The target is a flavin reductase family protein from an unclassified Methylobacterium.

Target sequence: MRATADAGTAPHDLPSVSETAFKTAMRALASTVCVITSRHSGEANGMTATAVSSVAADPPTVLVAVNRDNRSHALIRDGACFALNILCSDQHELALQFATRALQPFATVAFSEGVTGCPLIDGCGTVLECALTSSFDVATHTIFIGRVVASRGSGGSPLLYWDGQFGTVR

Starting binder sequence: NSPFDRVPDFFDGNFTPDELLAAIYRMMRQLHREGELSTDELIDAFQERVARFLLEQPGVEPERVQAMLDEFLRVIRQ

Folding the sequences together gives this model.
Amino acid sequence: MRATADAGTAPHDLPSVSETAFKTAMRALASTVCVITSRHSGEANGMTATAVSSVAADPPTVLVAVNRDNRSHALIRDGACFALNILCSDQHELALQFATRALQPFATVAFSEGVTGCPLIDGCGTVLECALTSSFDVATHTIFIGRVVASRGSGGSPLLYWDGQFGTVR
Amino acid sequence: NSPFDRVPDFFDGNFTPDELLAAIYRMMRQLHREGELSTDELIDAFQERVARFLLEQPGVEPERVQAMLDEFLRVIRQ
């Protein structure tokens, strides 16, 4: 028997949409493509992510949502830092390079070490280094809140992801 | 619809090998539609990406990789 909404149902009592309906709807949300990089105890990882946002300017604060199953989760939690590498429009290959849970994603990637120790990917339009200030679990993910402690950037058109396709502005 | 059209709707660092393969296919199809690469350049670029994928994702069935390659070659050669 399926749950149905009626006029008297409080919002918190309404059933969720199906996973299929949700994924279909999310194709409409254009997002900037980033690679989240982190390092702790000699181990490093990078993960391509679209669940990133600014939060506040004072202090300069961002968030990223990370699946607890990703190797980056423990690195950020235990290393207390991460970097946000905002990709440029010509960096489709990097977006795919870090899209899986591969163990050695940096093998073919040029990067340098930031003041936090995080890998900073060469050629990105903007890189933010963050100190972890708080986190909380939501569903299968942890939202990590980071205070931006260093930034570098050359600008450029962003890499966007929309309807399962890469795009850009201009 | 092609079985290689099922790419994720967002990035979360957790693509399965099949999802990554589909994303590679869609990226190559987009490059083909944009017309910036010749047929030979597209074949070379696609084969290079497939070779890299196989080295990095050893758990994927070779038949799926071959099927994607065959479909792409069919599409660009008409």

All structures and changes in binding described here come from computation, not experiment.

## Trial 1

What happens when the binder's loop residue phenylalanine 11 is changed to tyrosine?

The variant is predicted to bind worse. Phe11 nestles among the target's Thr48, Ala49, Thr50, Ala99, Tyr161 and Phe166, and its backbone hydrogen-bonds to Thr50. The variant cannot be placed reliably, but the added hydroxyl may suit this largely nonpolar pocket poorly.

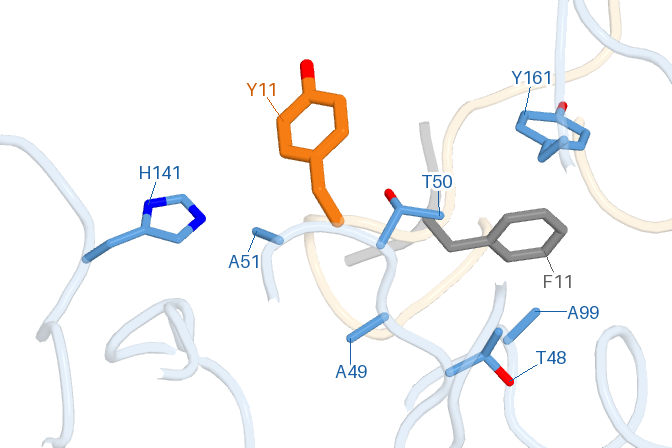
Phenylalanine 11 to tyrosine on the earlier pose, near target Thr48, Thr50 and Tyr161, with the old side chain gray, the new one orange and target residues blue. Throughout, dashed lines are the polar contacts of just the one model drawn; the text follows the consensus of the predictions, so the two can differ.

## Trial 2

How does the binder fare with phenylalanine 11 to leucine and, in its first helix, arginine 26 to methionine?

Predicted affinity decreases. Leucine lacks the broad ring that occupies the pocket, while Arg26 only grazes the target's Asp163, Gly164 and Gln165. With no dependable pose, the two effects cannot be separated.

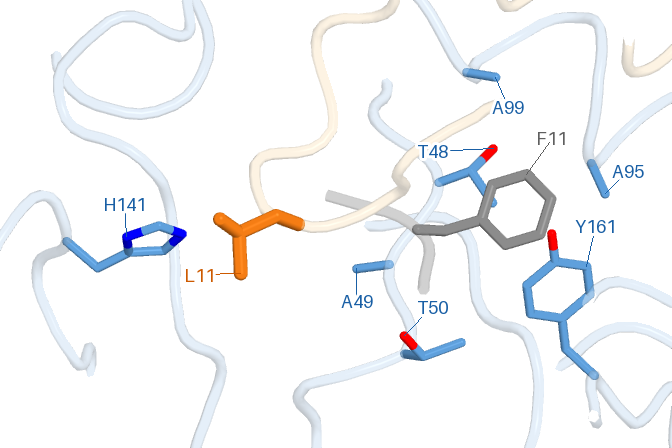
Phenylalanine 11 to leucine on the earlier pose, near target Thr48, Ala99 and Tyr161.

## Trial 3

What follows from the loop substitutions phenylalanine 15 to aspartate and threonine 16 to isoleucine?

Predicted affinity is far lower. Phe15 lies against the target's Ala99 and Thr100 and pairs backbones with Ala99, whereas Thr16 merely brushes Thr100. The new pose is uncertain, but replacing a nonpolar contact with a charge is plausibly costly.

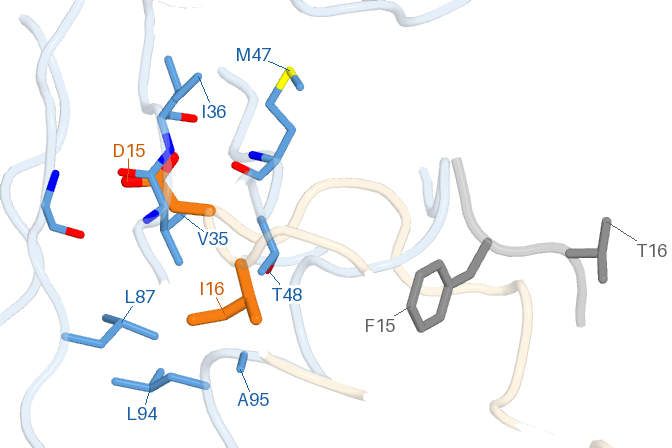
Phenylalanine 15 to aspartate and threonine 16 to isoleucine on the earlier pose, with target Met47, Thr48 and Ala95.

## Trial 4

What do valine 7 to glutamate and aspartate 9 to isoleucine do in the same loop?

This pair is predicted to bind worse. Val7 touches the target's Gly164 and hydrogen-bonds through its backbone to Arg27, while Asp9 rests against the target's Lys23. No reliable pose emerges, though position 9 may prefer a polar group beside that lysine.

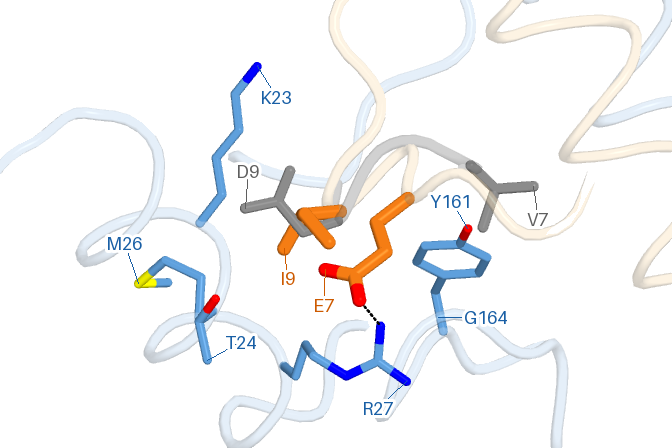
Valine 7 to glutamate and aspartate 9 to isoleucine, near target Lys23, Arg27 and Gly164.

## Trial 5

What is the effect of aspartate 12 to threonine, also in this loop?

Predicted affinity decreases. Asp12 only skims the target's Met47, Thr48 and Asn70, and the variant's placement is unresolved, so contacts do not explain the loss. Aspartate often stabilizes turns and may help shape this one.

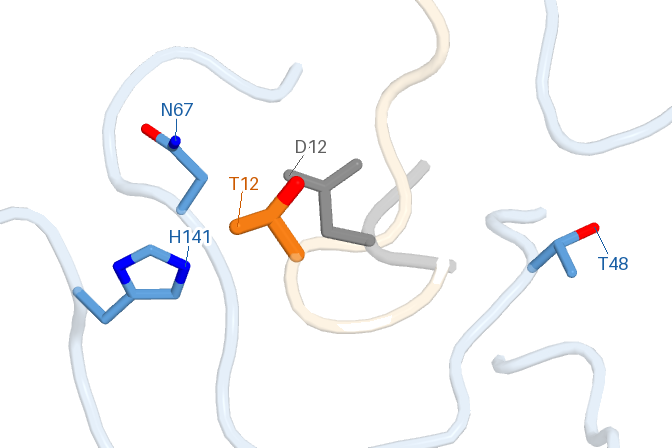
Aspartate 12 to threonine, near target Thr48, Asn67 and His141.

## Trial 6

How does leucine 31 to lysine, in the first helix, affect the binder?

It is predicted to bind better and becomes the incumbent. Neither residue makes a lasting contact with the target, so any benefit is presumably indirect. The binder's loop also sits differently in this model, with Phe10 in the pocket that held Phe11.

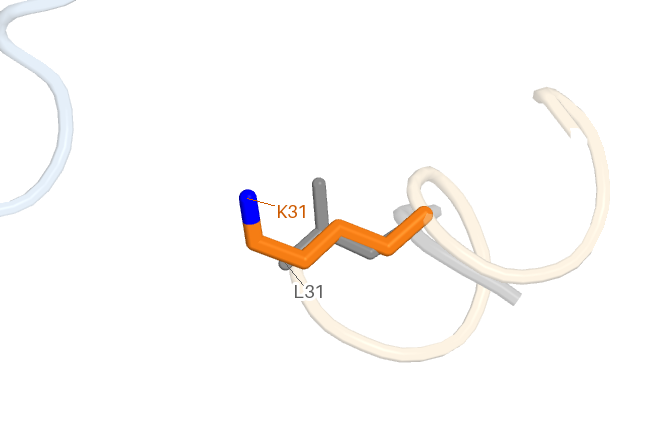
Leucine 31 to lysine, with no target residue close enough to draw.

## Trial 7

What results from phenylalanine 10 to tyrosine, aspartate 12 to threonine and, in the second helix, phenylalanine 53 to alanine?

Predicted affinity decreases sharply. In the incumbent, Phe10 meets the target's Thr48, Tyr161 and Phe166, Asp12 hydrogen-bonds to its Asn67 and Asn70, and Phe53 covers its Leu96 and Gln97. Three contact points change at once, and no trustworthy pose shows which matters most.

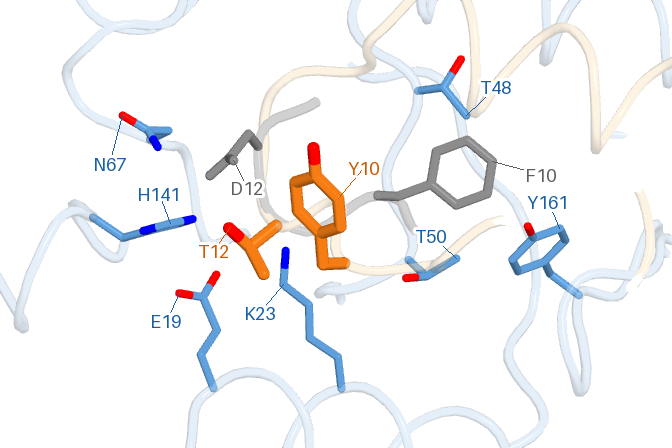
Phenylalanine 10 to tyrosine and aspartate 12 to threonine on the earlier pose, near target Thr48, Asn67 and Tyr161.

## Trial 8

What does isoleucine 24 to phenylalanine do in the first helix?

The variant is predicted to bind far worse. The ring reaches the target's Leu96, which Ile24 hardly meets, and the binder's Asp12 gains a hydrogen bond to His141. However, binder Asn14, Phe15 and Arg52 lose, respectively, a contact with target Arg101, a backbone bond to Ala99 and a salt bridge to Glu93. In this setting, the extra bulk may unsettle the wider fit.

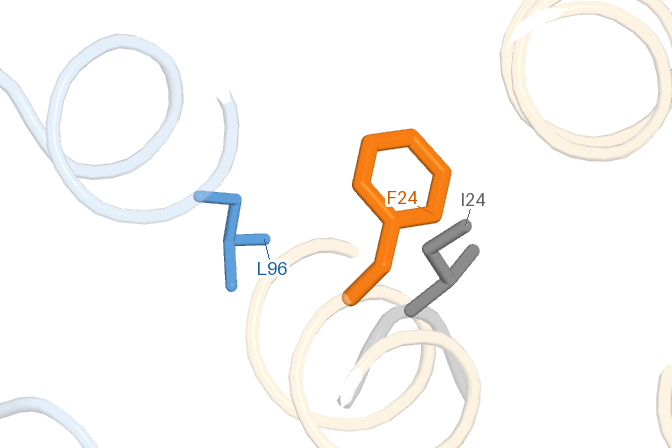
Isoleucine 24 to phenylalanine, beside target Leu96.

## Trial 9

What about proline 8 to asparagine and asparagine 14 to glutamine in the loop, with glutamate 56 to tyrosine in the second helix?

Predicted affinity is much lower. Pro8's backbone hydrogen-bonds to the target's Tyr161, Asn14 engages its Asn70 and Arg101, and Glu56 has no regular partner. Losing proline's rigidity or lengthening residue 14 could disturb the loop, but the pose is too uncertain to tell.

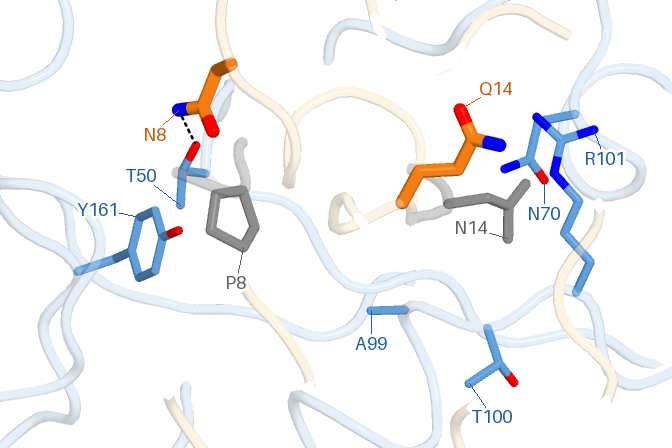
Proline 8 to asparagine and asparagine 14 to glutamine, near target Asn70, Arg101 and Tyr161.

## Trial 10

How do phenylalanine 11 to lysine and the first-helix substitution leucine 20 to tyrosine compare with the incumbent?

Together they are predicted to bind worse. Lys11 keeps a backbone bond to the target's His141 but gives up the ring's contacts with Phe22, Lys23 and Met26. Tyr20, like leucine, touches the target's Leu96 and Thr100. Lost nonpolar packing is a likely cause, although the binder's Arg52 also loses its salt bridge.

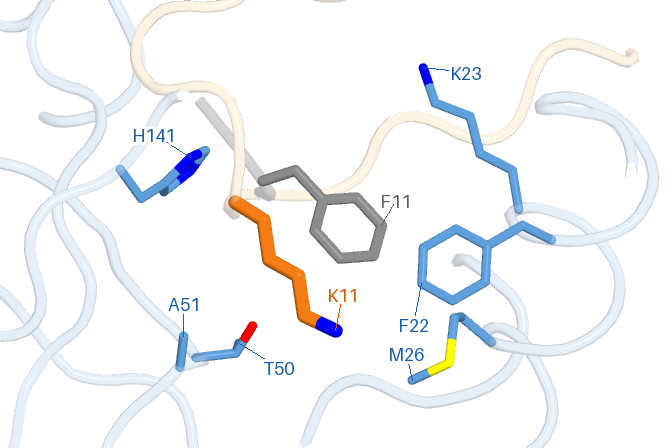
Phenylalanine 11 to lysine, near target Phe22, Met26 and His141.

## Trial 11

What happens with phenylalanine 11 to arginine, aspartate 12 to glutamine and leucine 20 to alanine?

Predicted affinity decreases greatly, and the binder cannot be positioned with confidence. The substitutions remove the ring beside the target's Phe22 and Met26, alter the partner of its Asn67 and shorten the side chain against its Leu96. Any of these could contribute.

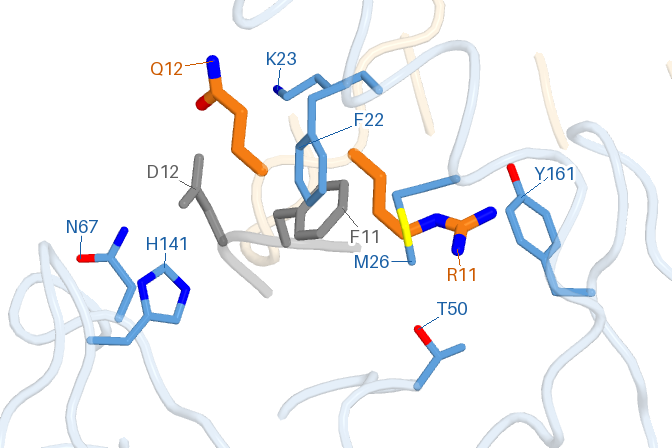
Phenylalanine 11 to arginine and aspartate 12 to glutamine on the earlier pose, near target Phe22, Met26 and Asn67.

## Trial 12

What comes of valine 7 to isoleucine, aspartate 9 to serine and phenylalanine 15 to leucine?

Predicted affinity increases, making this the incumbent. Ile7 keeps valine's contact with the target's Arg27, adds a backbone bond to it and reaches Gly164. Ser9 trades a salt bridge with the target's Lys23 for a hydrogen bond to that residue's backbone, and touches Met26. Leu15 preserves the contacts with target Ala99, and Phe11 is back in its original pocket. The loop may fit more closely, though no single substitution can be credited.

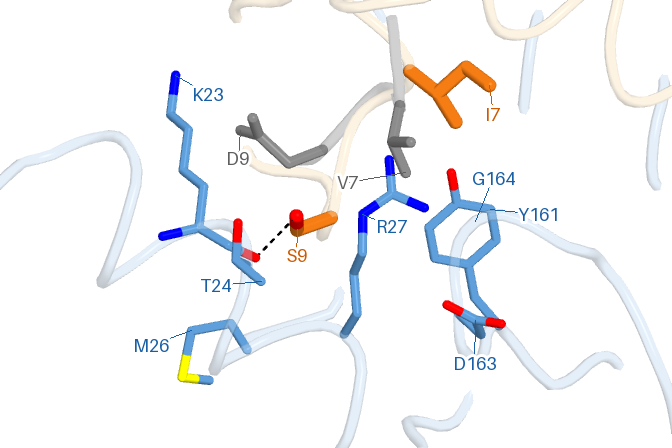
Valine 7 to isoleucine and aspartate 9 to serine, near target Lys23, Arg27 and Gly164.

## Trial 13

How does the loop respond to phenylalanine 11 to isoleucine and asparagine 14 to glutamate?

The design is predicted to bind worse. The pose shifts, and Ile11 lies by the target's Phe22 and Met26, leaving the pocket and the backbone bonds to Thr50. Glu14 forms a salt bridge with the target's Arg101 but loses asparagine's backbone pairing with Ala99. The new charge pair apparently cannot offset these losses.

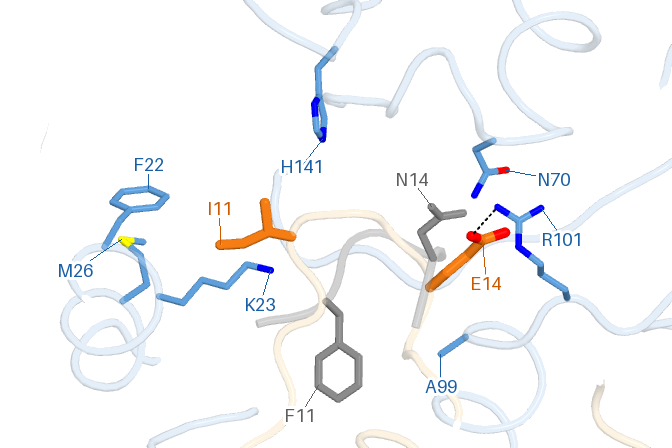
Phenylalanine 11 to isoleucine and asparagine 14 to glutamate, with the old binder laid onto the new pose, near target Phe22, Met26 and Arg101.

## Trial 14

What is the result of phenylalanine 11 to methionine with arginine 49 to histidine in the second helix?

Predicted affinity is lower. Met11 also moves toward the target's Phe22 and Met26, and the binder's Phe10 enters the pocket, suggesting that the site favors a ring. His49 replaces a salt bridge to the target's Glu93 with a hydrogen bond, another possible cost.

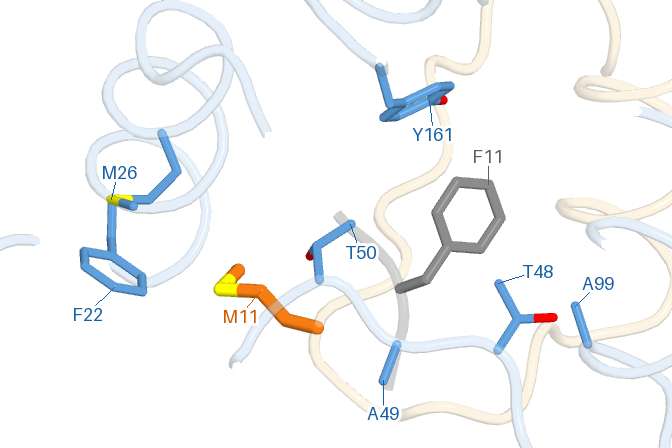
Phenylalanine 11 to methionine, near target Phe22, Met26 and Tyr161.

## Trial 15

What happens when isoleucine 24 to phenylalanine is paired with the loop substitution serine 38 to alanine?

The pair is predicted to bind better and gives a new incumbent. Phe24 again reaches the target's Leu96, while position 38 has no stable target contact before or after. Binder Gly13, Ala23 and Phe53 gain contacts with target Arg101, Leu96 and Gln97, respectively, though some others are lost. The contrast with trial 8 could reflect Ala38, the revised loop or both.

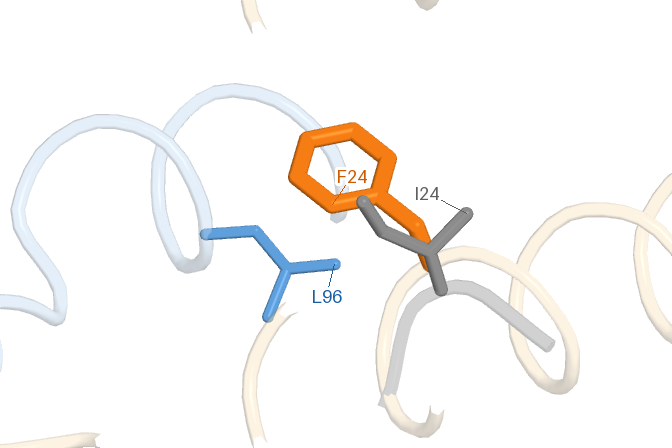
Isoleucine 24 to phenylalanine, beside target Leu96.

## Trial 16

What follows from phenylalanine 11 to tryptophan, phenylalanine 53 to methionine and the loop substitution proline 58 to glycine?

The variant is predicted to bind much worse. Trp11 retains all of phenylalanine's pocket contacts, but Met53 loses touch with the target's Gln97, and Gly58 with its Ala102. These losses, glycine's flexibility or crowding by the larger ring could be responsible.

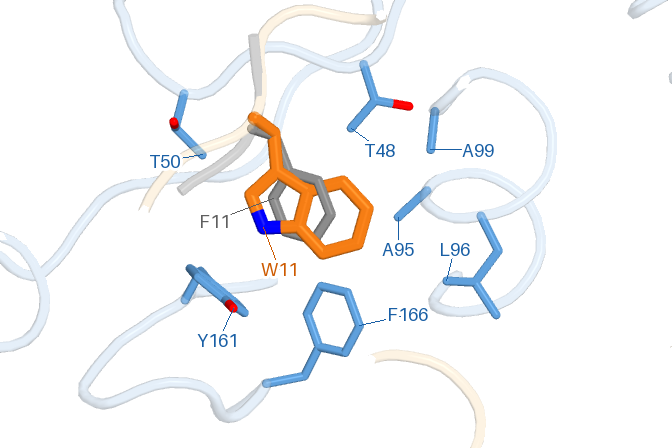
Phenylalanine 11 to tryptophan, near target Thr48, Leu96 and Tyr161.

## Trial 17

What do glutamine 57 to tryptophan and proline 58 to alanine do after the second helix?

Predicted affinity decreases. Trp57 leans against the target's Gln97 in place of glutamine's hydrogen bond to Gln104, and Ala58 loses proline's contact with target Ala102. The added bulk seems a poor exchange for those two interactions.

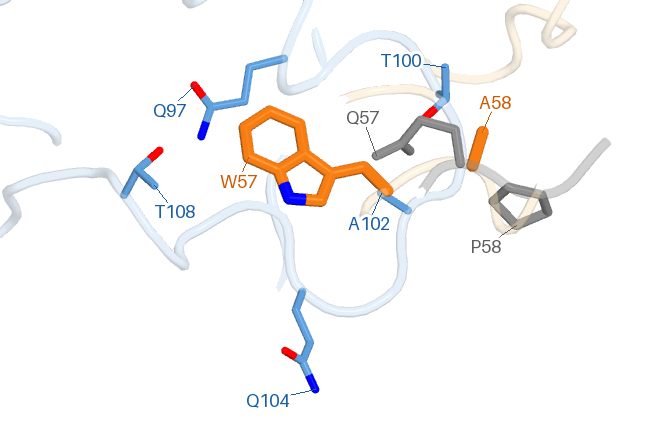
Glutamine 57 to tryptophan and proline 58 to alanine, near target Gln97, Ala102 and Gln104.

## What the target wants

The best design comes from trial 15 and is predicted to bind far better than the start. It carries Ile7, Ser9, Leu15, Phe24, Lys31 and Ala38.

Final binder sequence: NSPFDRIPSFFDGNLTPDELLAAFYRMMRQKHREGELATDELIDAFQERVARFLLEQPGVEPERVQAMLDEFLRVIRQ

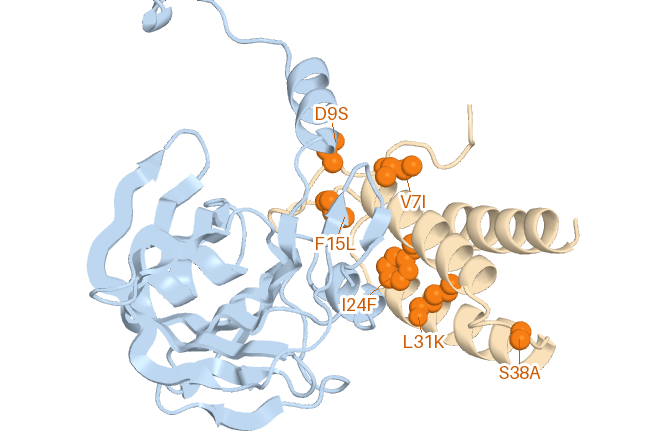
The final complex, with the target pale blue, the binder pale orange and side chains that differ from the start as orange spheres.

The predictions favor a binder loop that sets Phe11 among the target's Thr48, Ala99, Tyr161 and Phe166 and pairs backbones with Thr48, Thr50 and Ala99. Every variant replacing Phe11 has lower predicted affinity, although only tyrosine is tested alone. Around it, the binder does best with nonpolar residues at 7 and 15, small polar Ser9, and its original Pro8, Phe10, Asp12 and Asn14.

Beyond that loop, the models favor nonpolar binder residues at 20, 24 and 27 around the target's Leu96 and Thr100, though the benefit of a ring at 24 depends on context. They also favor keeping binder Arg49, Phe53, Gln57 and Pro58 against target Glu93, Gln97, Gln104 and Ala102, respectively, on evidence from combined substitutions. They argue against putting charges at nonpolar contacts, replacing the contacting prolines, or gaining one contact at the expense of the loop's backbone hydrogen bonds.